# Reading the interface between a nanobody and phosphoheptose isomerase

Target, phosphoheptose isomerase from Chloroflexota: MDIRQYFATVQAVIDTVPYAAVDAVVDALMQAAQSGNTVYIFGNGGGAATATHFGCDLAKRTNVDGQPRFRVISLTDNNALMTALSNDISYDQVFAEQLEPLVRAGDVVIGISGSGNSRNVLNAITVAHDAGAVTVGFSGFDGGKLDAMVDLPVHVNHNDMAMVEDIHLMLEHAICEKLRALRLAAAEMPVVAELNA

Starting nanobody: DVQLVESGGGLVQAGGSLGLSCAASGTFLYFPYMGWYRQAPGKQREMVATSSSAGKTKYADSAKGRFTISRDNAKNTVYLQMNSLKPEDTAVYYCNYQTLTREGEGLAYWGQGTQVTVSS

The predicted pose of the binder on its target:
Amino acid sequence: MDIRQYFATVQAVIDTVPYAAVDAVVDALMQAAQSGNTVYIFGNGGGAATATHFGCDLAKRTNVDGQPRFRVISLTDNNALMTALSNDISYDQVFAEQLEPLVRAGDVVIGISGSGNSRNVLNAITVAHDAGAVTVGFSGFDGGKLDAMVDLPVHVNHNDMAMVEDIHLMLEHAICEKLRALRLAAAEMPVVAELNA
Amino acid sequence: DVQLVESGGGLVQAGGSLGLSCAASGTFLYFPYMGWYRQAPGKQREMVATSSSAGKTKYADSAKGRFTISRDNAKNTVYLQMNSLKPEDTAVYYCNYQTLTREGEGLAYWGQGTQVTVSS
Repeated sequence: MDIRQYFATVQAVIDTVPYAAVDAVVDALMQAAQSGNTVYIFGNGGGAATATHFGCDLAKRTNVDGQPRFRVISLTDNNALMTALSNDISYDQVFAEQLEPLVRAGDVVIGISGSGNSRNVLNAITVAHDAGAVTVGFSGFDGGKLDAMVDLPVHVNHNDMAMVEDIHLMLEHAICEKLRALRLAAAEMPVVAELNA
Repeated sequence: DVQLVESGGGLVQAGGSLGLSCAASGTFLYFPYMGWYRQAPGKQREMVATSSSAGKTKYADSAKGRFTISRDNAKNTVYLQMNSLKPEDTAVYYCNYQTLTREGEGLAYWGQGTQVTVSS
């Protein structure tokens, strides 16, 4: 596949994105910031890179004076902890073990798995569900187990891992741009100070 | 679908105190502003107090120093503590919750109102 054909294919796949599901993720994140809930994000490989980037964007890009800041933790950032949990327990538990002592009801937990079947992602989503968190799953291919088990599934229906990962990163950027726009609108919202009876 | 539940109100003697509360129910709730308004007989409805999601408050001059607004963001609940009540505070009190559509347009929800009567 040449480079031009790669982008033509990505454009076609983007048209199939479940945008209503993406809007629901925006809504859940807006509520979490207001409620003081924490957002947790994790994934493997390119999904780990996207989890770190999403956390950065939520913590910084979305900041608007007078609006509650996001509390966000990417579970992919502490390499020492990742290696300790992998070595001492298993790689299957690296995200679940980090999440278990932290997660509370009403938190938002975002698992990223292109196949939808990464065991460490699925194990952490189970922990989140049992804690009463809102679960979000970014998947590709056939969606795997992840797509069926989360409250808010975001399925990129395509069987090329690179294109799925590109679109997942594009989606987190678009979500953060929308969050910033809504928070700017909220900061400029007129308080209903007078009523004409 | 947002539903507001008000509580509090009633009859109190001048100098007394009352606490009002209003809770919103629904899914994925976001309210940049919550507040209390009142309407006395023959008067226009007026703002009493507002509270932003970041904790900034605003009070009508008639309420300053006597009334305290607070909000619990986790419960989507707004409170109005009213102290040193005067007969002039007699009115129907309404909670007001302001949100945004996904398009960024403002929406307001109003409670049904609760009567506060302050006797001399």

The site spans two helical stretches of the target, Asp23 to Ser35 and Lys178 to Ala186, a loop at Gly66 to Pro68, and a largely hydrophobic tail from Met189 onward. Numbering is sequential along each chain and follows no antibody scheme. Every structure and binding outcome here is computed, not measured.

## 1. T50K

Q: Binder Thr50, in CDR2, rests against target Val191. Is T50K bad news for binding?

A: Yes, predicted binding suffers badly, and no reliable pose emerges. A long, charged lysine probably suits this hydrophobic contact poorly.

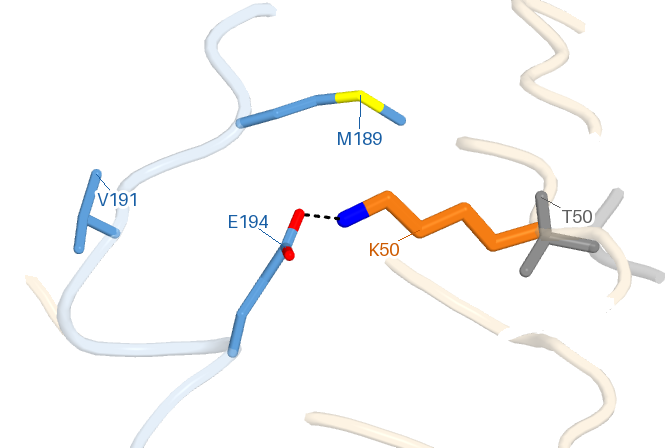
T50K (old side chain gray, new orange) with target Met189, Val191 and Glu194 (blue). The close-ups each come from a single predicted structure, whose polar contacts are dashed; the text follows the consensus of the predictions, so the two can differ.

## 2. F31L + L100N

Q: Binder Phe31, in CDR1, makes a backbone hydrogen bond to target Gln34; Leu100, in CDR3, contacts target Ala185, Ala186 and Met189. How does F31L + L100N compare with the start?

A: It is predicted to bind far worse, with its placement uncertain. Polar asparagine may be a poor partner for that nonpolar patch, though neither substitution is tested alone.

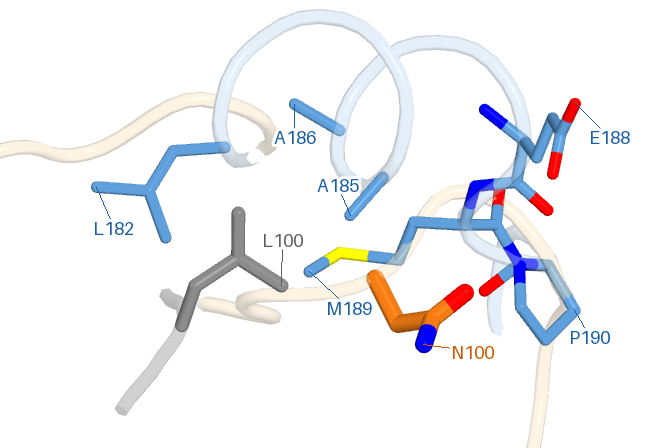
L100N, overlaid on the earlier pose, with target Ala185, Ala186 and Met189.

## 3. F31I + A108D

Q: Binder Phe31 bonds to target Gln34, while Ala108, in CDR3, has no stable contact. How does F31I + A108D change binding?

A: It boosts predicted binding and becomes the best design so far. Ile31 keeps the backbone bond, and Asp108 grazes target Val192. Binder Tyr30 and Ala54 gain contact with target Pro68, while some other contacts lapse. The contacts do not show which substitution helps.

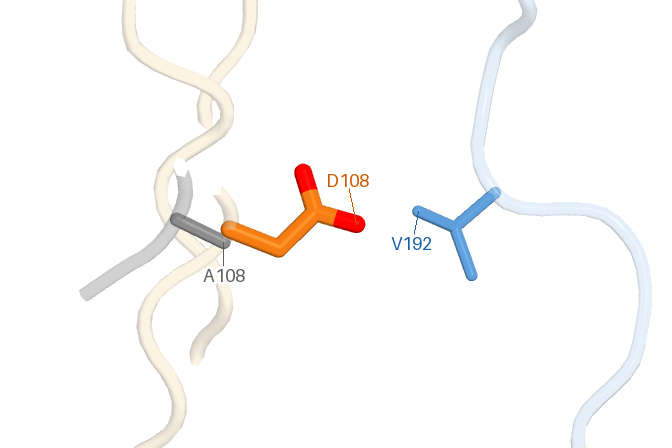
A108D with target Val192.

## 4. L100Y

Q: Binder Leu100 now lies against target Leu182 and Ala185. Where does L100Y rank against the best design so far?

A: Far below it in predicted binding, without a dependable pose. Tyrosine's ring may be too bulky against this helix.

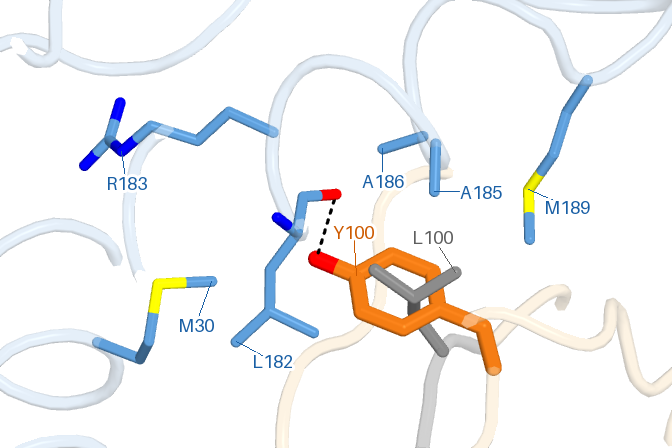
L100Y with target Leu182, Ala185, Ala186 and Met189.

## 5. F28Y + Y33P

Q: In CDR1, the backbone of Phe28 bonds to target Gln31, and Tyr33 brushes target Ala186, Met189 and Val191. Would F28Y + Y33P make binding worse or better?

A: Much worse, the prediction says, and no clear pose results. Proline could distort the loop's backbone, although F28Y may contribute.

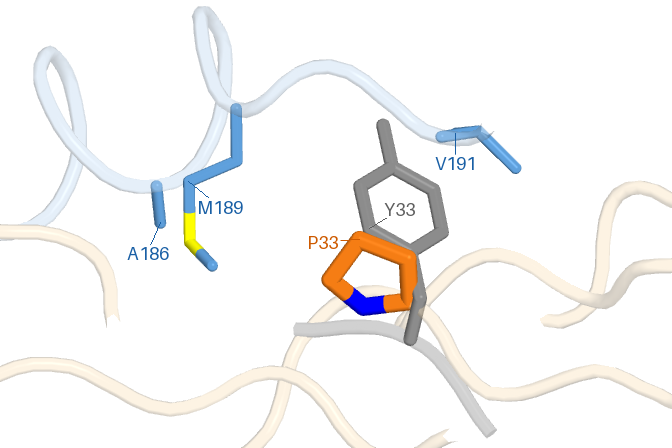
Y33P with target Ala186, Met189 and Val191.

## 6. L29K + G104N

Q: Leu29, in CDR1, contacts target Asp27 and Met30; Gly104, in CDR3, skims target Leu182 and Ala185. Is L29K + G104N bad news?

A: Yes, modelled binding falls sharply, and the pose is unresolved. Lysine may spoil leucine's packing, or CDR3 may need glycine's flexibility.

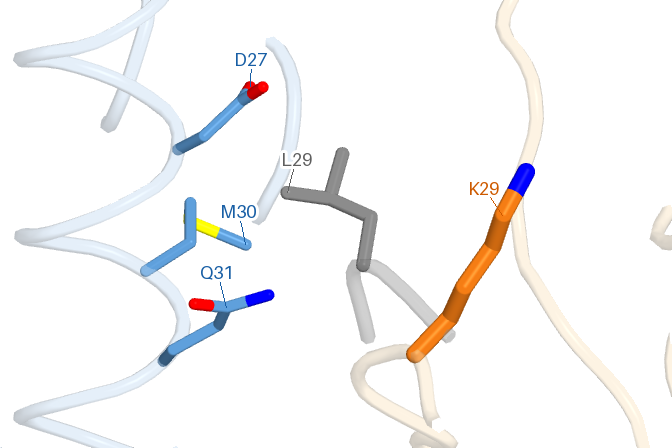
L29K, overlaid on the earlier pose, with target Asp27, Met30 and Gln31.

## 7. Y30S + S53G

Q: Tyr30, in CDR1, contacts target Met30, Gln34, Pro68 and Ala186 and hydrogen-bonds to Gln67. Ser53, in CDR2, also meets Pro68. How does Y30S + S53G compare with the best design so far?

A: It is expected to bind far worse and finds no convincing pose. Both substitutions shrink side chains, probably removing useful packing.

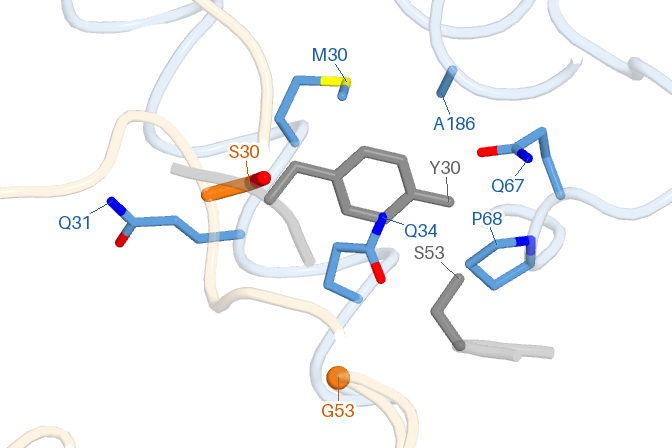
Y30S + S53G with target Met30, Gln34, Gln67 and Pro68.

## 8. S52M

Q: Ser52, in CDR2, just reaches target Gly66. What does S52M do to binding?

A: It erodes predicted binding. Met52 finds no lasting partner, and binder Gln98 loses its hydrogen bond to the backbone of target Pro190, although binder Leu29 gains one to target Gln31. The larger side chain may shift the fit.

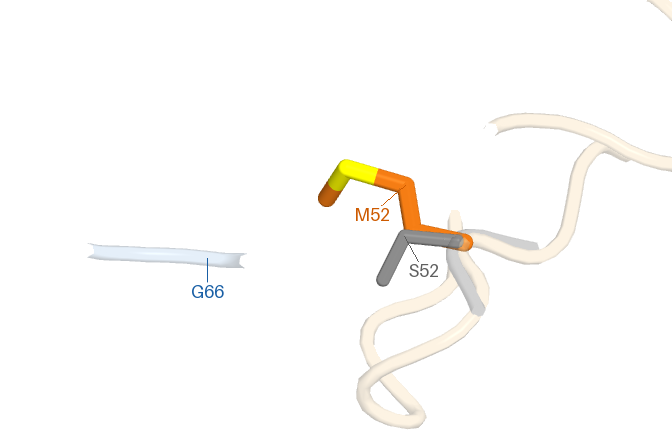
S52M with target Gly66.

## 9. L29K + S53L

Q: Binder Leu29 sits against target Asp27 and Met30, and binder Ser53 against target Pro68. Where does L29K + S53L rank?

A: Far below the best design so far in predicted binding, with no trustworthy pose. Both mutants carrying Lys29 fare badly, which casts suspicion on it without isolating it.

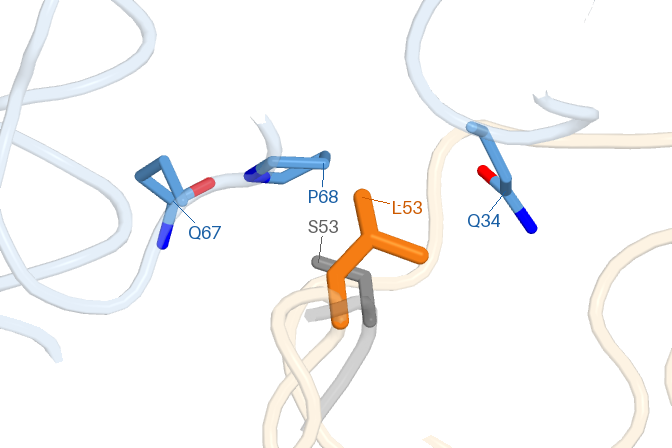
S53L with target Gln34, Gln67 and Pro68.

## 10. Y30F + P32I

Q: Binder Tyr30 bridges the target's helices and Gln67 loop; Pro32, in CDR1, contacts target Ala186 and Met189. Would Y30F + P32I make binding worse or better?

A: Neither: predicted binding is about the same, and the pair is not kept. Phe30 retains only target Met30, while Ile32 keeps both of proline's partners. The tyrosine hydroxyl may be dispensable, unless Ile32 offsets its loss.

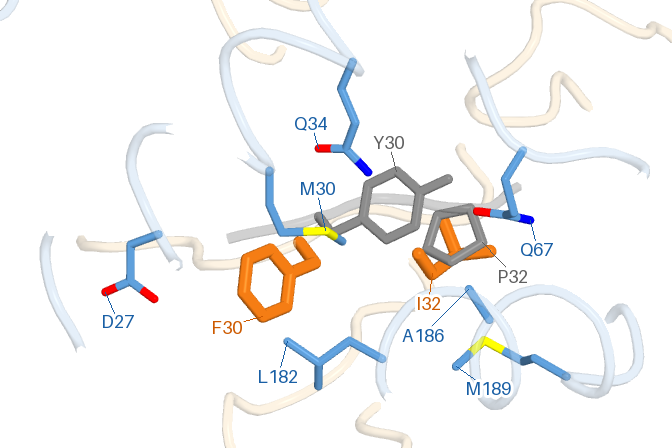
Y30F + P32I with target Met30, Gln67, Ala186 and Met189.

## 11. Y30E

Q: The ring of binder Tyr30 lies among target Met30, Gln34, Pro68 and Ala186. Is Y30E bad news?

A: Yes, computed binding drops steeply, leaving no reliable pose. Together with the serine and phenylalanine mutants, this suggests that the mostly nonpolar surroundings favor an aromatic ring.

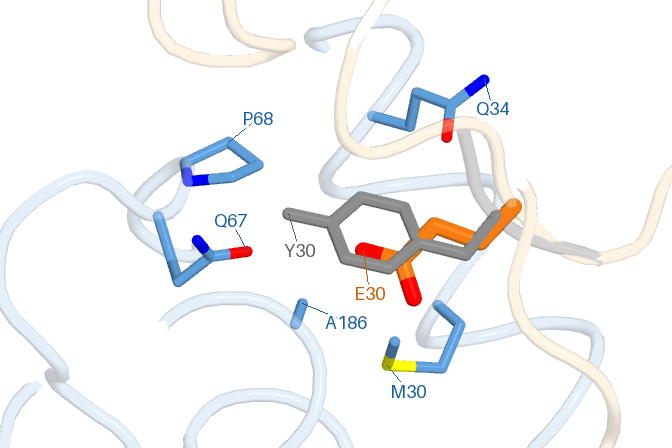
Y30E with target Met30, Gln34, Gln67, Pro68 and Ala186.

## 12. P32V

Q: Binder Pro32 touches target Ala186 and Met189. After P32V, how does the binder compare with the best design so far?

A: It is predicted to bind better, and P32V joins F31I + A108D. Val32 keeps both contacts. Neighboring Tyr33 now nestles against target Met189 and hydrogen-bonds to its backbone, perhaps because removing proline's constraint lets CDR1 settle.

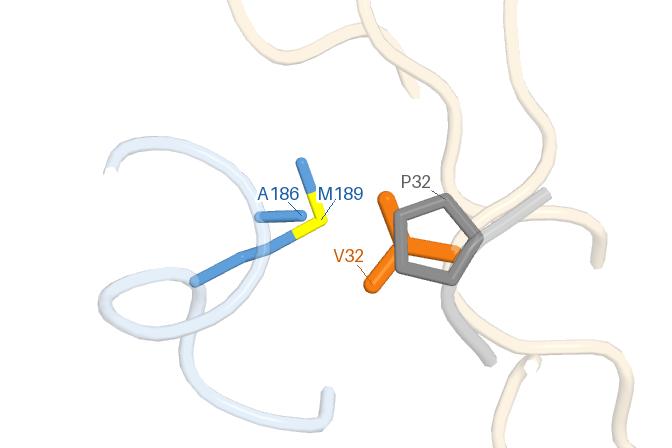
P32V with target Ala186 and Met189.

## 13. Y33L + N96V

Q: Binder Tyr33 engages target Met189 and Val191; Asn96, in CDR3, grazes target Val192. How does Y33L + N96V change binding?

A: It severely erodes predicted binding. Neither new residue holds a contact, and binder Lys58 loses its salt bridge to target Glu194. Leucine lacks tyrosine's reach and hydroxyl, a plausible cause, though Val96 may also matter.

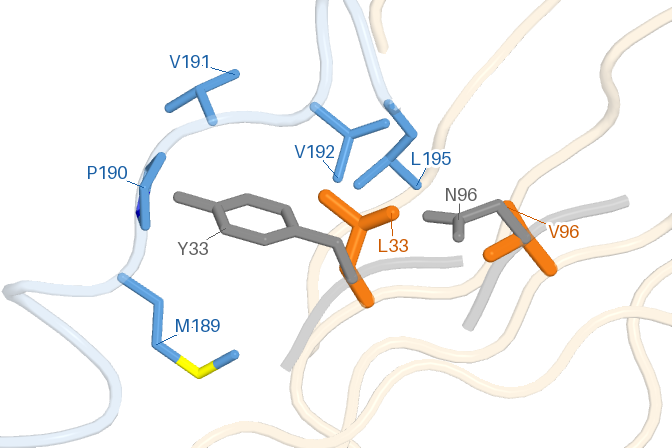
Y33L + N96V with target Met189, Val191 and Val192.

## 14. L100Y + E103N

Q: In CDR3, Leu100 contacts target Leu182, Ala185 and Ala186, and Glu103 brushes target Lys178. Where does L100Y + E103N rank?

A: Far below the best design so far in modelled binding, with an uncertain pose. L100Y is damaging alone, so its bulk is the likelier cause.

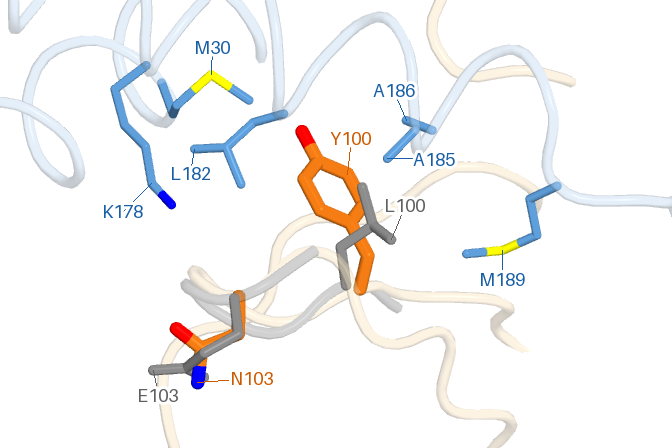
L100Y + E103N with target Lys178, Leu182, Ala185 and Ala186.

## 15. V32P + Y33M

Q: Binder Val32 meets target Ala186 and Met189, and binder Tyr33 meets target Met189 and Val191. Would V32P + Y33M make binding worse or better?

A: Worse, by prediction. Pro32 keeps valine's partners, but Met33 makes no stable contact. Undoing a helpful substitution and losing tyrosine's ring and hydrogen bond may both contribute.

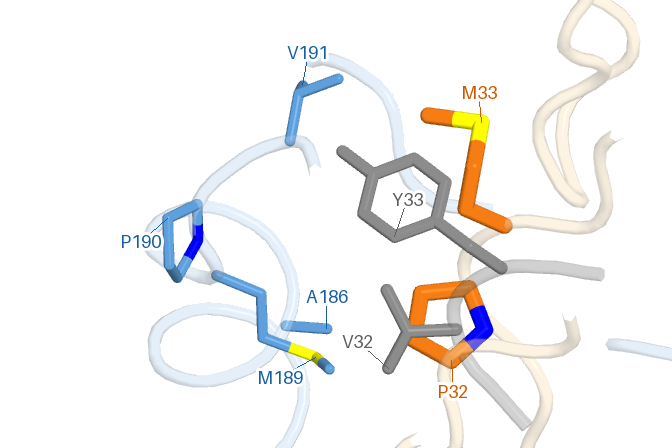
V32P + Y33M with target Ala186, Met189 and Val191.

## 16. Q98R + L100I

Q: Gln98, in CDR3, lies against target Val191 and Val192 and bonds to the backbone of Pro190 and Val192. Binder Leu100 contacts target Leu182, Ala185 and Ala186. Is Q98R + L100I bad news?

A: No, predicted binding rises, and both substitutions are kept. Arg98 preserves the backbone bonds and stretches along target Met189, Val192 and Ala193. Ile100 trades target Leu182 for Met189. Framework Tyr37 and Trp110 gain target Leu195 and Ala193, respectively. The pair seems to hold the tail more fully.

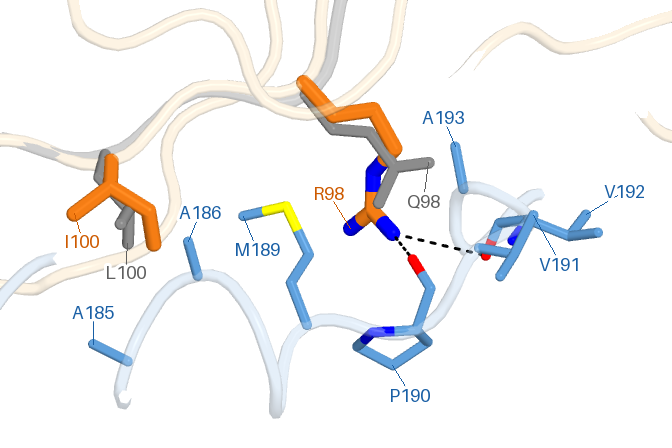
Q98R + L100I with target Ala185, Ala186 and Met189 through Ala193.

## 17. V32P + R98Q

Q: Binder Val32 contacts target Ala186 and Met189, while binder Arg98 runs along the target's tail. How does V32P + R98Q compare with the best design so far?

A: It is predicted to bind far worse. Pro32 keeps its partners, but Gln98 retains only target Met189 and the Pro190 bond, and binder Tyr33 loses Met189. Ile100 apparently cannot make up for the two reversions.

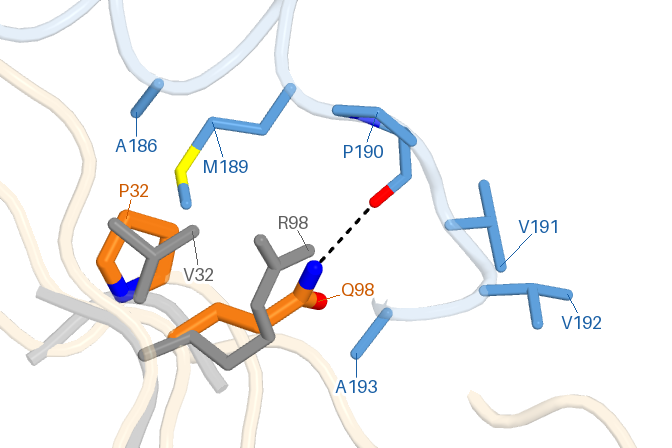
V32P + R98Q with target Ala186 and Met189 through Ala193.

## 18. G106P

Q: Gly106, in CDR3, lightly touches target Met189. How does G106P change binding?

A: It leaves predicted binding about as is and is not kept. Pro106 presses against Met189, but binder Tyr37 loses its contacts with target Ala193. Gains and losses may cancel.

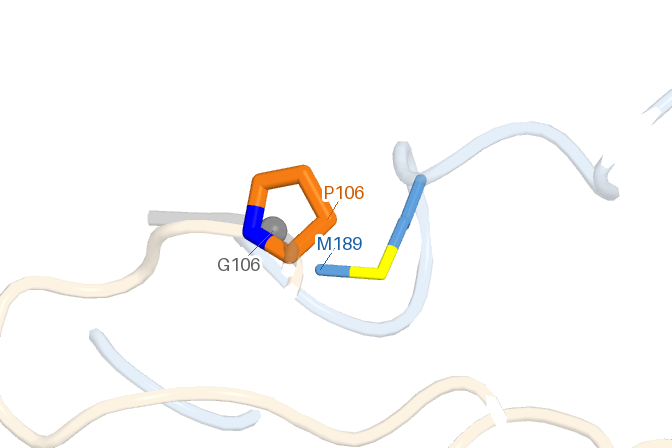
G106P with target Met189.

## The final design and what the target wants

The best design overall is mutant 16, carrying F31I + P32V + Q98R + L100I + A108D. It is predicted to bind far better than the start, with a confidently modelled interface.

Final sequence: DVQLVESGGGLVQAGGSLGLSCAASGTFLYIVYMGWYRQAPGKQREMVATSSSAGKTKYADSAKGRFTISRDNAKNTVYLQMNSLKPEDTAVYYCNYRTITREGEGLDYWGQGTQVTVSS

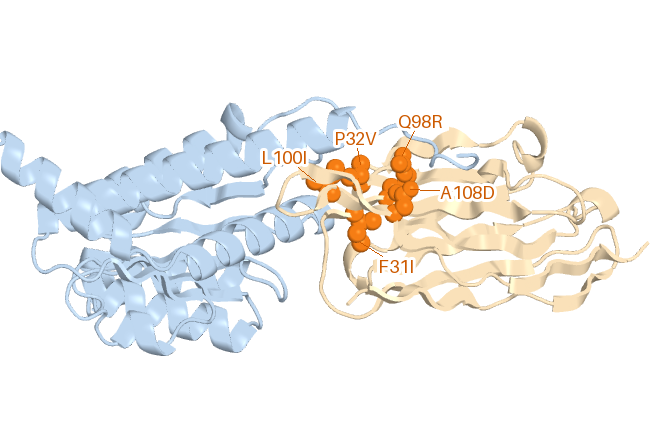
The final complex, with the target pale blue, the binder pale orange and the substituted side chains as orange spheres.

Against target Met30, Ala185, Ala186 and Met189, the predictions favor an aromatic ring at binder position 30 and compact aliphatic side chains at 32 and 100. Along the target's tail they favor Tyr33 and, in combination with Ile100, Arg98, which both packs and bonds to exposed backbone. Framework Tyr37, Arg45, Met47 and Trp110 cover the rest of the tail.

Polar anchors complete the modelled interface. The backbones of binder Leu29 and Ile31 bond to target Gln31 and Gln34, respectively, and binder Arg102, never varied, forms a salt bridge with target Asp27.

The predictions disfavor lysine at binder position 50, glutamate at 30, methionine at 52 and tyrosine at 100, and they prefer valine to proline at 32. With less certainty, because the evidence comes from paired substitutions, they also argue against lysine at 29, small polar residues at 30 or 100, and replacing Tyr33.